# A minibinder on the strand edge of a trehalose utilization protein

The binder covers an exposed β-strand edge and the flanking helices and loops of its target, a trehalose utilization protein from the Terrabacteria group. The strand offers backbone hydrogen bonds, with hydrophobic side chains on either side and charged ones around the rim.

Target sequence: MCLQGMGLIVLHSGHFSKIFKSLMGTSCDLKWRESDDKERLWVVDPTHPITESLPSYIELTQEEMYGEHFDIPTPDETIFISWFEGGEVFRSGVTYKRGKGKVFYFRPGHESYPTYYHPQIQQVIKNGVNWARPIETPTPEYGNARPLETIKKK

Starting binder, 66 residues: QSGPYYAYIIIDDDDDDDDDDDEEKVILLYDGRVFAAILKGGRLYYTDDVDPDAAAILPILRDLLQ

Predicted starting complex, target first:
Amino acid sequence: MCLQGMGLIVLHSGHFSKIFKSLMGTSCDLKWRESDDKERLWVVDPTHPITESLPSYIELTQEEMYGEHFDIPTPDETIFISWFEGGEVFRSGVTYKRGKGKVFYFRPGHESYPTYYHPQIQQVIKNGVNWARPIETPTPEYGNARPLETIKKK
Amino acid sequence: QSGPYYAYIIIDDDDDDDDDDDEEKVILLYDGRVFAAILKGGRLYYTDDVDPDAAAILPILRDLLQ
């Protein structure tokens, strides 16, 4: 799969998908606990388009805990950091730019909870899709170059 | 508006442990529409089998693309 201007949104357990691991080049492993822990997702970059129309934090009364260390390369941007009951923290919203492609990983979404019905979670997903939208840019050319302008030689 | 919009949403299914295949269920946003698909070997295959974990976000994505 090629990121030639396509967006990729990776949710929850998608951190372990073959596509995400291939793009990251790391194990993408983490620690987890399923014990109905409260989660607060703090908006740590409120100037980012992904945070449009969000409060300073989103609270989920129950979720699966993912905890640091998350074995990913340093993100281009960190948008959300979660705190969980028990004391764990996690980079719950991170982005990467790969060529023209954009990748947004967003942690919440364990199937045992109504997380994807939560209006603020839905807003994050909408914002992420909008942010990942392809943009029109010149196509890079490599190798044997054609002149960009007319060459006058005698 | 740019050319055709493409985005994948991946929710990995950890229950597929006895499958060596690199199949992944995705939601594809393409040409103003939302599709359920399976990504396998770098190719997309449309499916009617919507991942229940993702069912809540399909309507919001359809509204977004309008």
């Amino acid at each position: 799969m090629c990121l030639q201007g396509m967006g990729l949104i990776v949710l929850h357990s998608g951190h372990f998908s073959k596509i995400f691991k291939s793009l990251m080049g790391t194990s993408c492993d983490l620690k987890w606990r399923e014990s109905d822990d409260k989660e607060r997702l703090w908006v740590v970059d409120p100037t980012h388009p992904i945070t449009e129309s969000l409060p300073s934090y989103i609270e989920l009364t129950q979720e699966e805990m993912y905890g640091e260390h998350f074995d990913i390369p340093t993100p281009d941007e960190t948008i959300f950091i979660s705190w969980f009951e028990g004391g764990e923290v996690f980079r719950s919203g991170v982005t990467y730019k790969r060529g023209k492609g954009k990748v947004f990983y967003f942690r919440p979404g364990h199937e045992s909870y109504p997380t994807y019905y939560h209006p603020q979670i839905q807003q994050v997903i909408k914002n992420g899709v909008n942010w990942a939208r392809p943009i029109e840019t010149p196509t890079p050319e490599y190798g044997n170059a054609r002149p960009l302008e007319t060459i006058k030689k005698k | 508006q740019s050319g055709p919009y493409y985005a994948y949403i991946i929710i990995d299914d950890d229950d597929d442990d006895d499958d060596d295949d690199d199949e992944e269920k995705v939601i594809l946003l393409y040409d103003g529409r939302v599709f359920a698909a399976i990504l396998k070997g770098g190719r997309l295959y449309y499916t009617d089998d919507v991942d229940p974990d993702a069912a809540a976000i399909l309507p919001i994505l359809r509204d977004l693309l309008q």

The binder's first strand pairs with target G7, I9 and L11. Its helix lies against target Y116, Y117, Q122, K126 and V129, while binder E24 and L39 meet target I19.

All structures here are modeled, so every effect on binding is a prediction rather than a measurement. Each trial mutates the parent sequence, meaning the best binder so far.

## Trial 1

With E24→S/A56→W/I57→T, predicted affinity falls sharply. The parent's E24 hydrogen-bonds to the backbone of target K18 and I19, and its A56 and I57 rest on target Y116. The variant cannot be placed reliably, so the cause is unresolved.

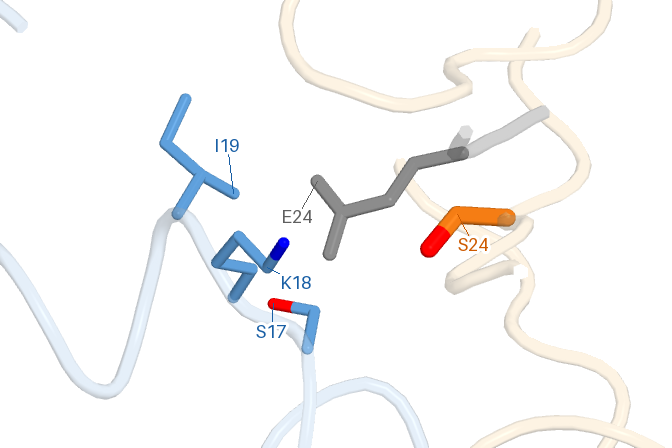
E24→S beside target S17, K18 and I19, with the old side chain gray, the new one orange and target residues blue. The close-ups each come from a single predicted structure, whose polar contacts are dashed; the text counts only contacts that most of the models share.

## Trial 2

I9→Q/I60→S/L64→H comes out far behind in the prediction. Polar groups replace hydrophobic side chains that cover target I9, L11, Q122, K126 and V129. Lost nonpolar packing is a plausible cause, though no dependable complex emerges to show it.

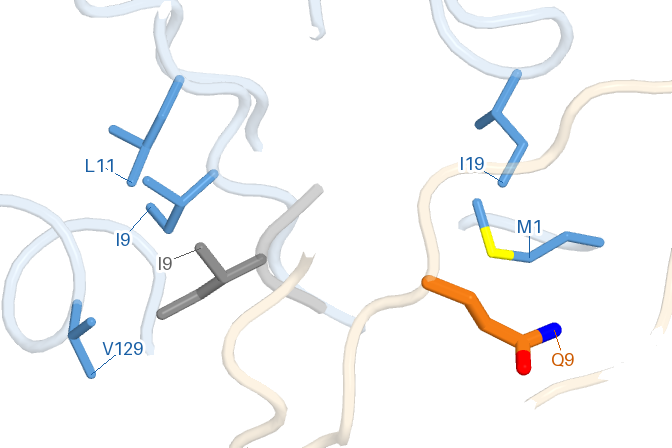
I9→Q, laid onto the parent's pose, near target I9, L11 and V129.

## Trial 3

Predicted affinity is much lower for S2→A/I10→T/E24→F/A56→W. In the parent, S2 has no stable contact, I10 touches target L8 and I19, and A56 faces target Y116 and Y117. Phenylalanine cannot reproduce the side-chain hydrogen bonds of binder E24, but the new pose is too uncertain to assign blame.

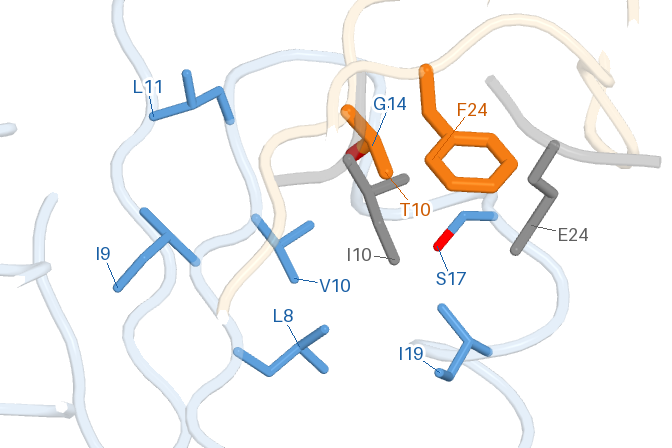
I10→T/E24→F with target L8, S17 and I19.

## Trial 4

I10→V/D22→R leaves predicted affinity about level, and the parent stays. Binder V10 preserves strand pairing but gives up packing against target L8 and I19. Position 22 leaves target K18 for a hydrogen bond to the target F16 backbone, a gain perhaps offset by the like charge of target K21 nearby.

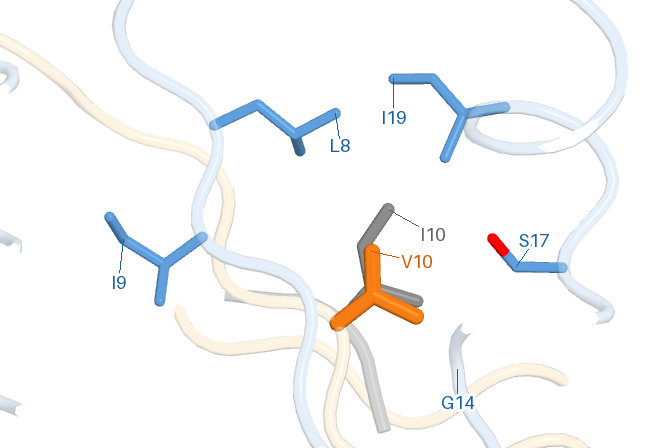
I10→V with target L8, I9 and I19.

## Trial 5

After I9→A/I57→Y, predicted affinity decreases. Alanine hardly reaches target I9 and L11, whereas the tyrosine keeps target Y116 and adds L11 and I125. The broader helix contact may not make up for thinner packing along the strand.

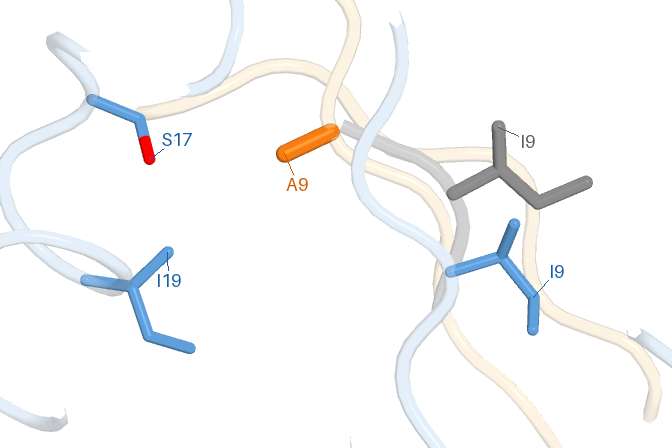
I9→A near target I9, S17 and I19, with the parent laid onto the new pose.

## Trial 6

Q1→Y/A7→D/D12→G/A56→H comes out behind in the prediction. Binder position 7 loses target G7, and position 12 loses target S13 and S17. The binder shifts, its H56 meeting target E111 and Y116 and its Y1 only grazing target R133. Looser anchoring at both ends of the strand could contribute.

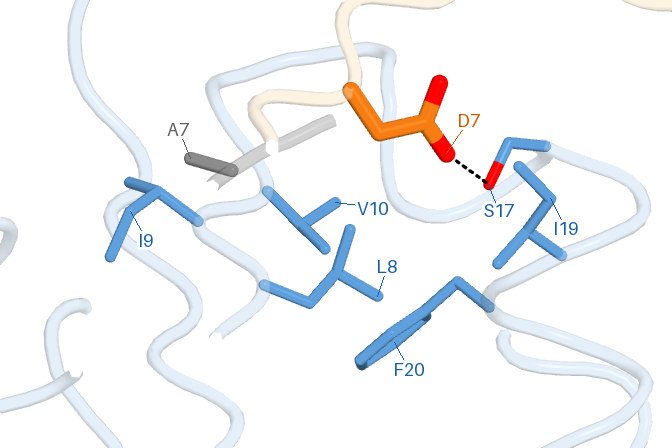
A7→D near target L8, I9 and V10, with the parent laid onto the new pose.

## Trial 7

For Y8→K/I9→L/L61→M, predicted affinity falls steeply. The parent's Y8 covers target M1 and M6, its I9 meets target I9 and L11, and its L61 is marginal to the interface. Added charge or altered branching might disturb the strand, but there is no trustworthy pose to check.

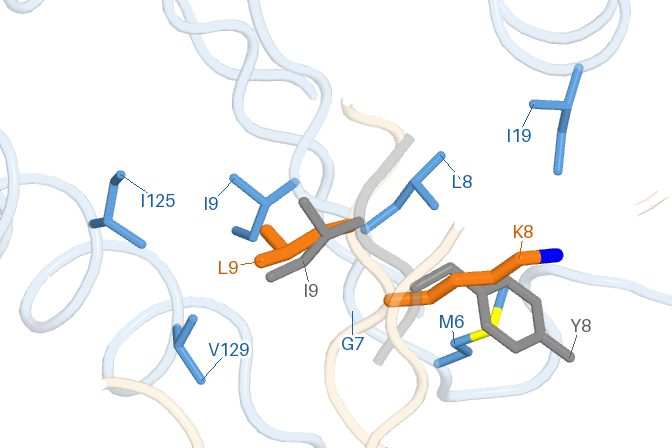
Y8→K/I9→L with target M6, G7, L8 and I9.

## Trial 8

Y5→M/I10→M makes little difference to predicted affinity and is not kept. Binder position 5 loses its hydrogen bond to the target V129 backbone and most of its packing. Binder M10 stays paired and touches target V10, S17 and I19, suggesting room for different nonpolar shapes.

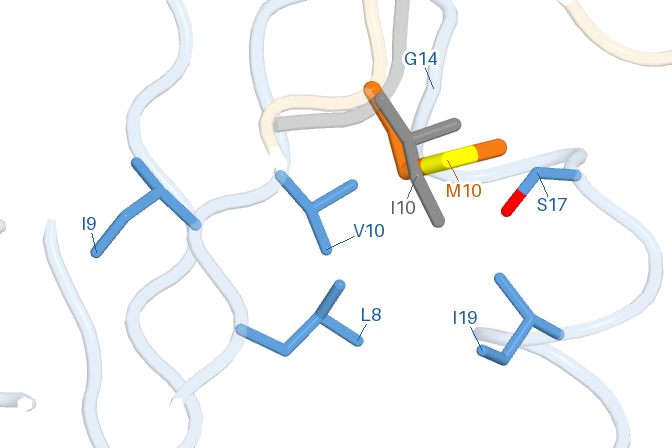
I10→M with target V10, S17 and I19.

## Trial 9

D14→Y/L29→G brings a large decrease in predicted affinity. In the parent, D14 only brushes target S13, while L29 rests against target V129. Glycine removes that side chain and may destabilize the binder's second strand, although the variant's placement is uncertain.

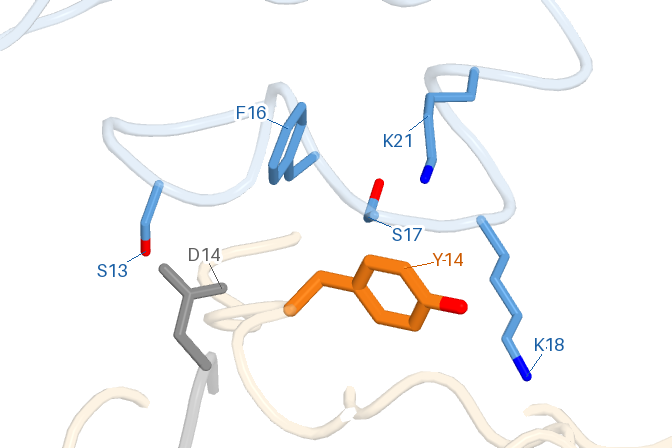
D14→Y near target S13, F16 and S17.

## Trial 10

With Y5→E/L64→G, predicted affinity is lower. Glutamate forms a salt bridge with target R133 but lacks the tyrosine's hydrogen bond to target V129. Glycine surrenders most packing on target K126 and V129 and may loosen the helix, so the losses seem to outweigh the new charge pair.

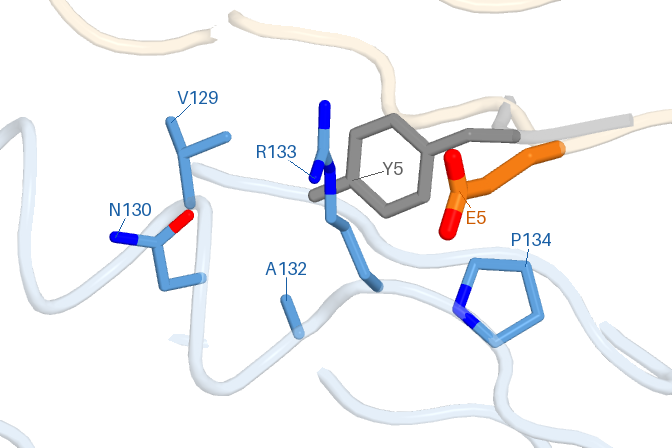
Y5→E with target V129, R133 and P134.

## Trial 11

For Y8→V/I10→V, predicted affinity rises, and the variant becomes the parent sequence. Binder position 8 trades target M1 for L8 while keeping M6, and position 10 releases target L8 and I19. Backbone pairing survives at both. Valine's preference for β-strands may help, but neither mutation is tested alone.

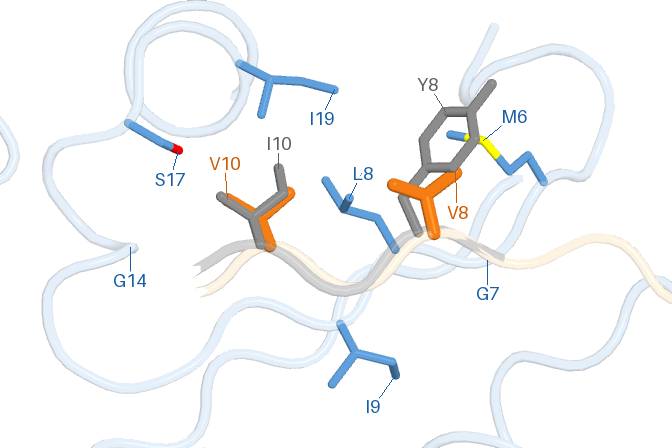
Y8→V/I10→V with target M6, L8, I9 and I19.

## Trial 12

Predicted affinity is essentially unchanged by Y6→D/I9→V, so the parent stands. Aspartate loses the tyrosine's packing on target M6 and its backbone bond to target G7. Valine still reaches target I9 and L11, suggesting that it is large enough here.

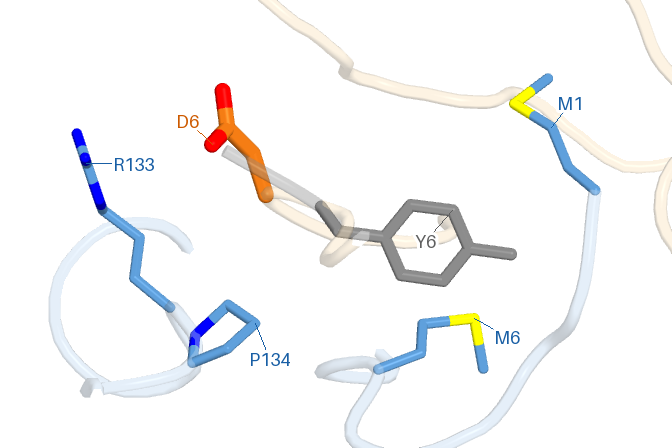
Y6→D near target M6, R133 and P134.

## Trial 13

V8→Y/I9→V/L64→A comes out ahead in the prediction and is carried forward. The restored tyrosine touches target M6 and I19, and binder V10 and E24 also regain target I19, though binder L39 loses it. Binder V9 keeps target I9 but not L11, while alanine still meets target K126 and V129. The smaller side chains may let the binder settle differently.

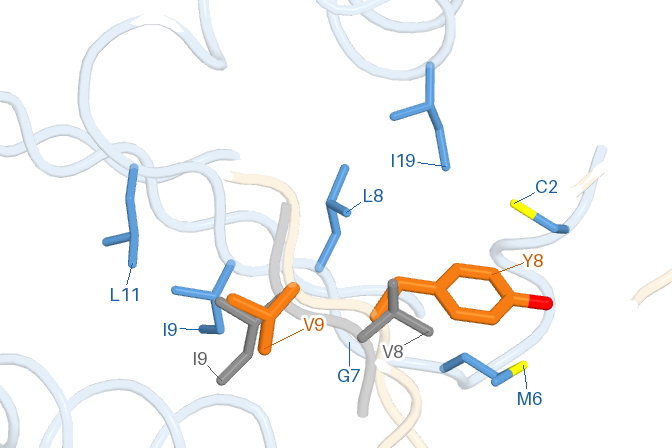
V8→Y/I9→V with target M6, I9, L11 and I19.

## Trial 14

With Q1→G/Y6→D/I11→V/L29→I, predicted affinity decreases greatly. The parent's I11 lies against target L11 and Y116 and makes backbone hydrogen bonds to target S13 and G14, whereas valine only skims this site. Binder Y5 also loses target V129 and A132. These losses probably outweigh a new salt bridge from binder D6 to target R133. Binder I29 retains target V129.

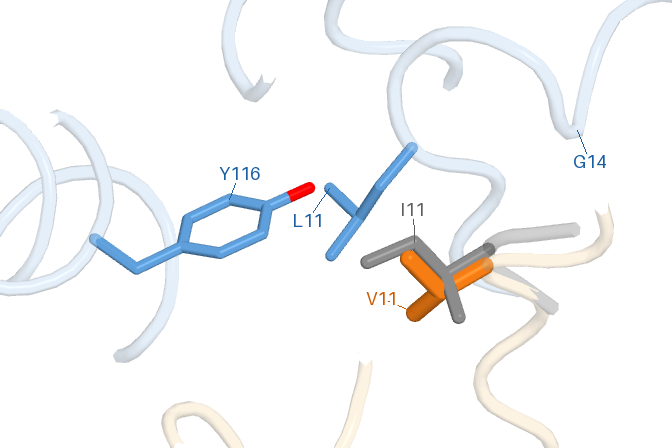
I11→V with target L11, G14 and Y116.

## Trial 15

I11→S/I60→M finishes far behind in the prediction. Serine keeps only faint contact with target S13, and methionine holds target Q122 and I125 but loses Y116 and K126. The binder shifts, and its Y8 unpairs from target G7. Together with the previous trial, this suggests that position 11 needs hydrophobic bulk, though neither trial isolates it.

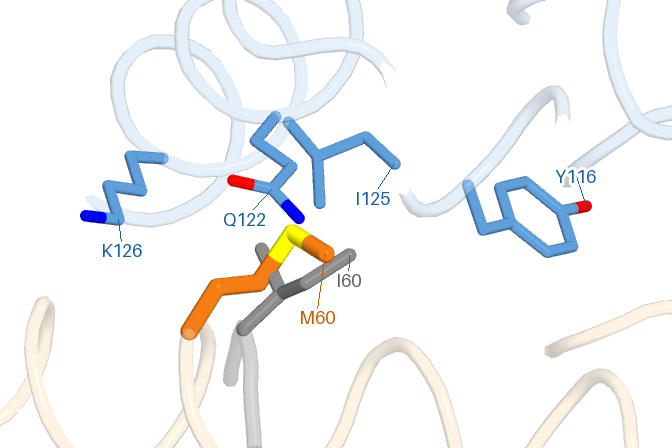
I60→M with target Y116, Q122, I125 and K126.

## Trial 16

After Y6→D/A7→I/Y8→V/D53→N, predicted affinity increases, giving a new parent sequence. Where alanine touches only target G7, isoleucine also reaches target I9, V129, A132 and R133. Asparagine removes a negative charge beside target E111, hydrogen-bonds to the target G109 backbone and contacts target Y116. Binder D6 and V8 maintain strand pairing, although binder Y5 loses target V129 and A132. Fuller packing and reduced repulsion are both plausible contributors.

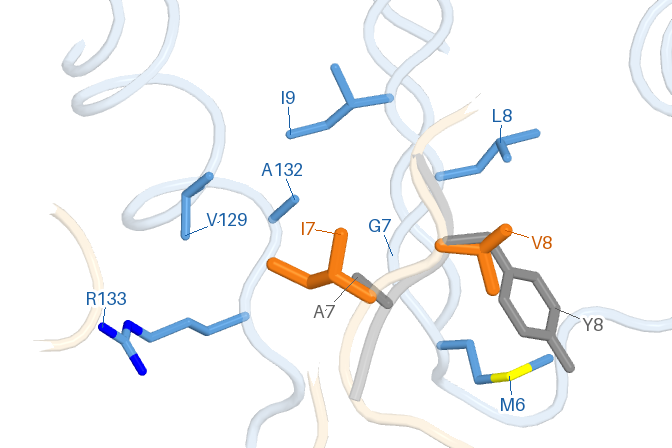
A7→I/Y8→V with target G7, L8, I9, V129, A132 and R133.

## Trial 17

Predicted affinity is far lower with D6→Q/D63→L/L65→K. Glutamine stays paired with target G7 while swapping target P134 for M6. Leucine still touches target K126 but cannot form the aspartate's salt bridge, and lysine scarcely reaches target V129. Binder N53 also loses target G109 and Y116, so weaker anchoring of the helix may be responsible.

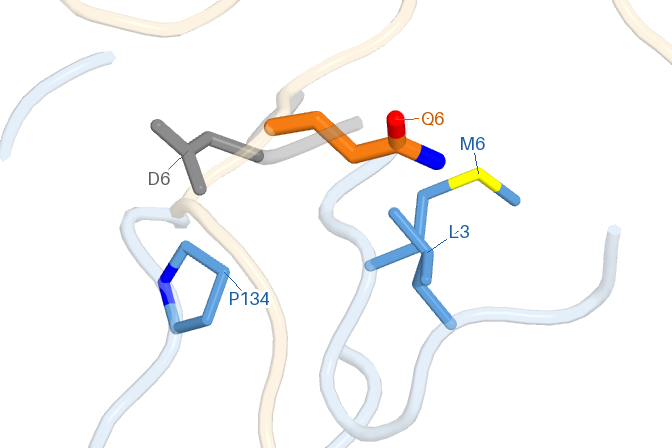
D6→Q near target L3, M6 and P134.

## What the predictions favor

The best design comes from trial 16, with a confidently modeled interface and much higher predicted affinity than the start. Its net mutations are Y6→D/A7→I/Y8→V/I9→V/I10→V/D53→N/L64→A.

Final sequence: QSGPYDIVVVIDDDDDDDDDDDEEKVILLYDGRVFAAILKGGRLYYTDDVDPNAAAILPILRDALQ

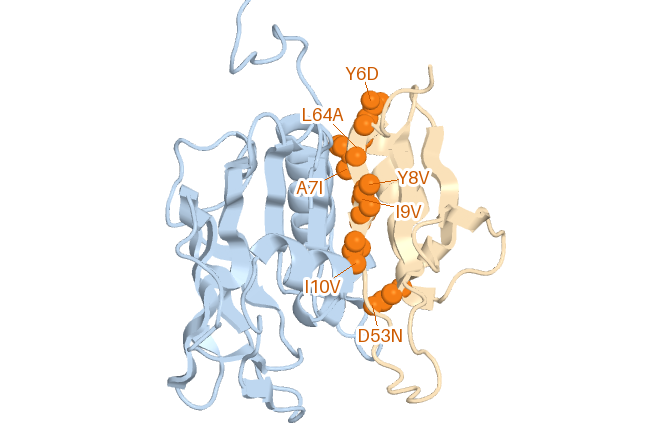
The final complex, with the target pale blue, the binder pale orange and side chains that differ from the start as orange spheres.

The predictions favor a binder strand whose positions 6, 8 and 10 pair with target G7, I9 and L11. Hydrophobic β-branched residues suit this stretch: isoleucine at 7, valine at 9 and 10, and isoleucine at 11 against target L11. Position 8 accepts valine or tyrosine, depending on its neighbors.

Along the binder helix, they favor neutral, polar N53 beside target E111, small A56 and hydrophobic I57 and I60 over target Y116, and acidic D63 opposite target K126. Alanine suffices at 64. Elsewhere, binder E24 holds the backbone of target K18 and I19, while binder L29 and L39 cover target V129 and I19, respectively.

Because the mutations come in groups, the warnings are tentative. Designs with lower predicted affinity include those that shrink position 11, put alanine or a polar residue at 9, enlarge 56, introduce glycine at 12, 29 or 64, or remove the acid at 24 or 63. A new salt bridge to target R133 appears to be a poor trade for lost packing.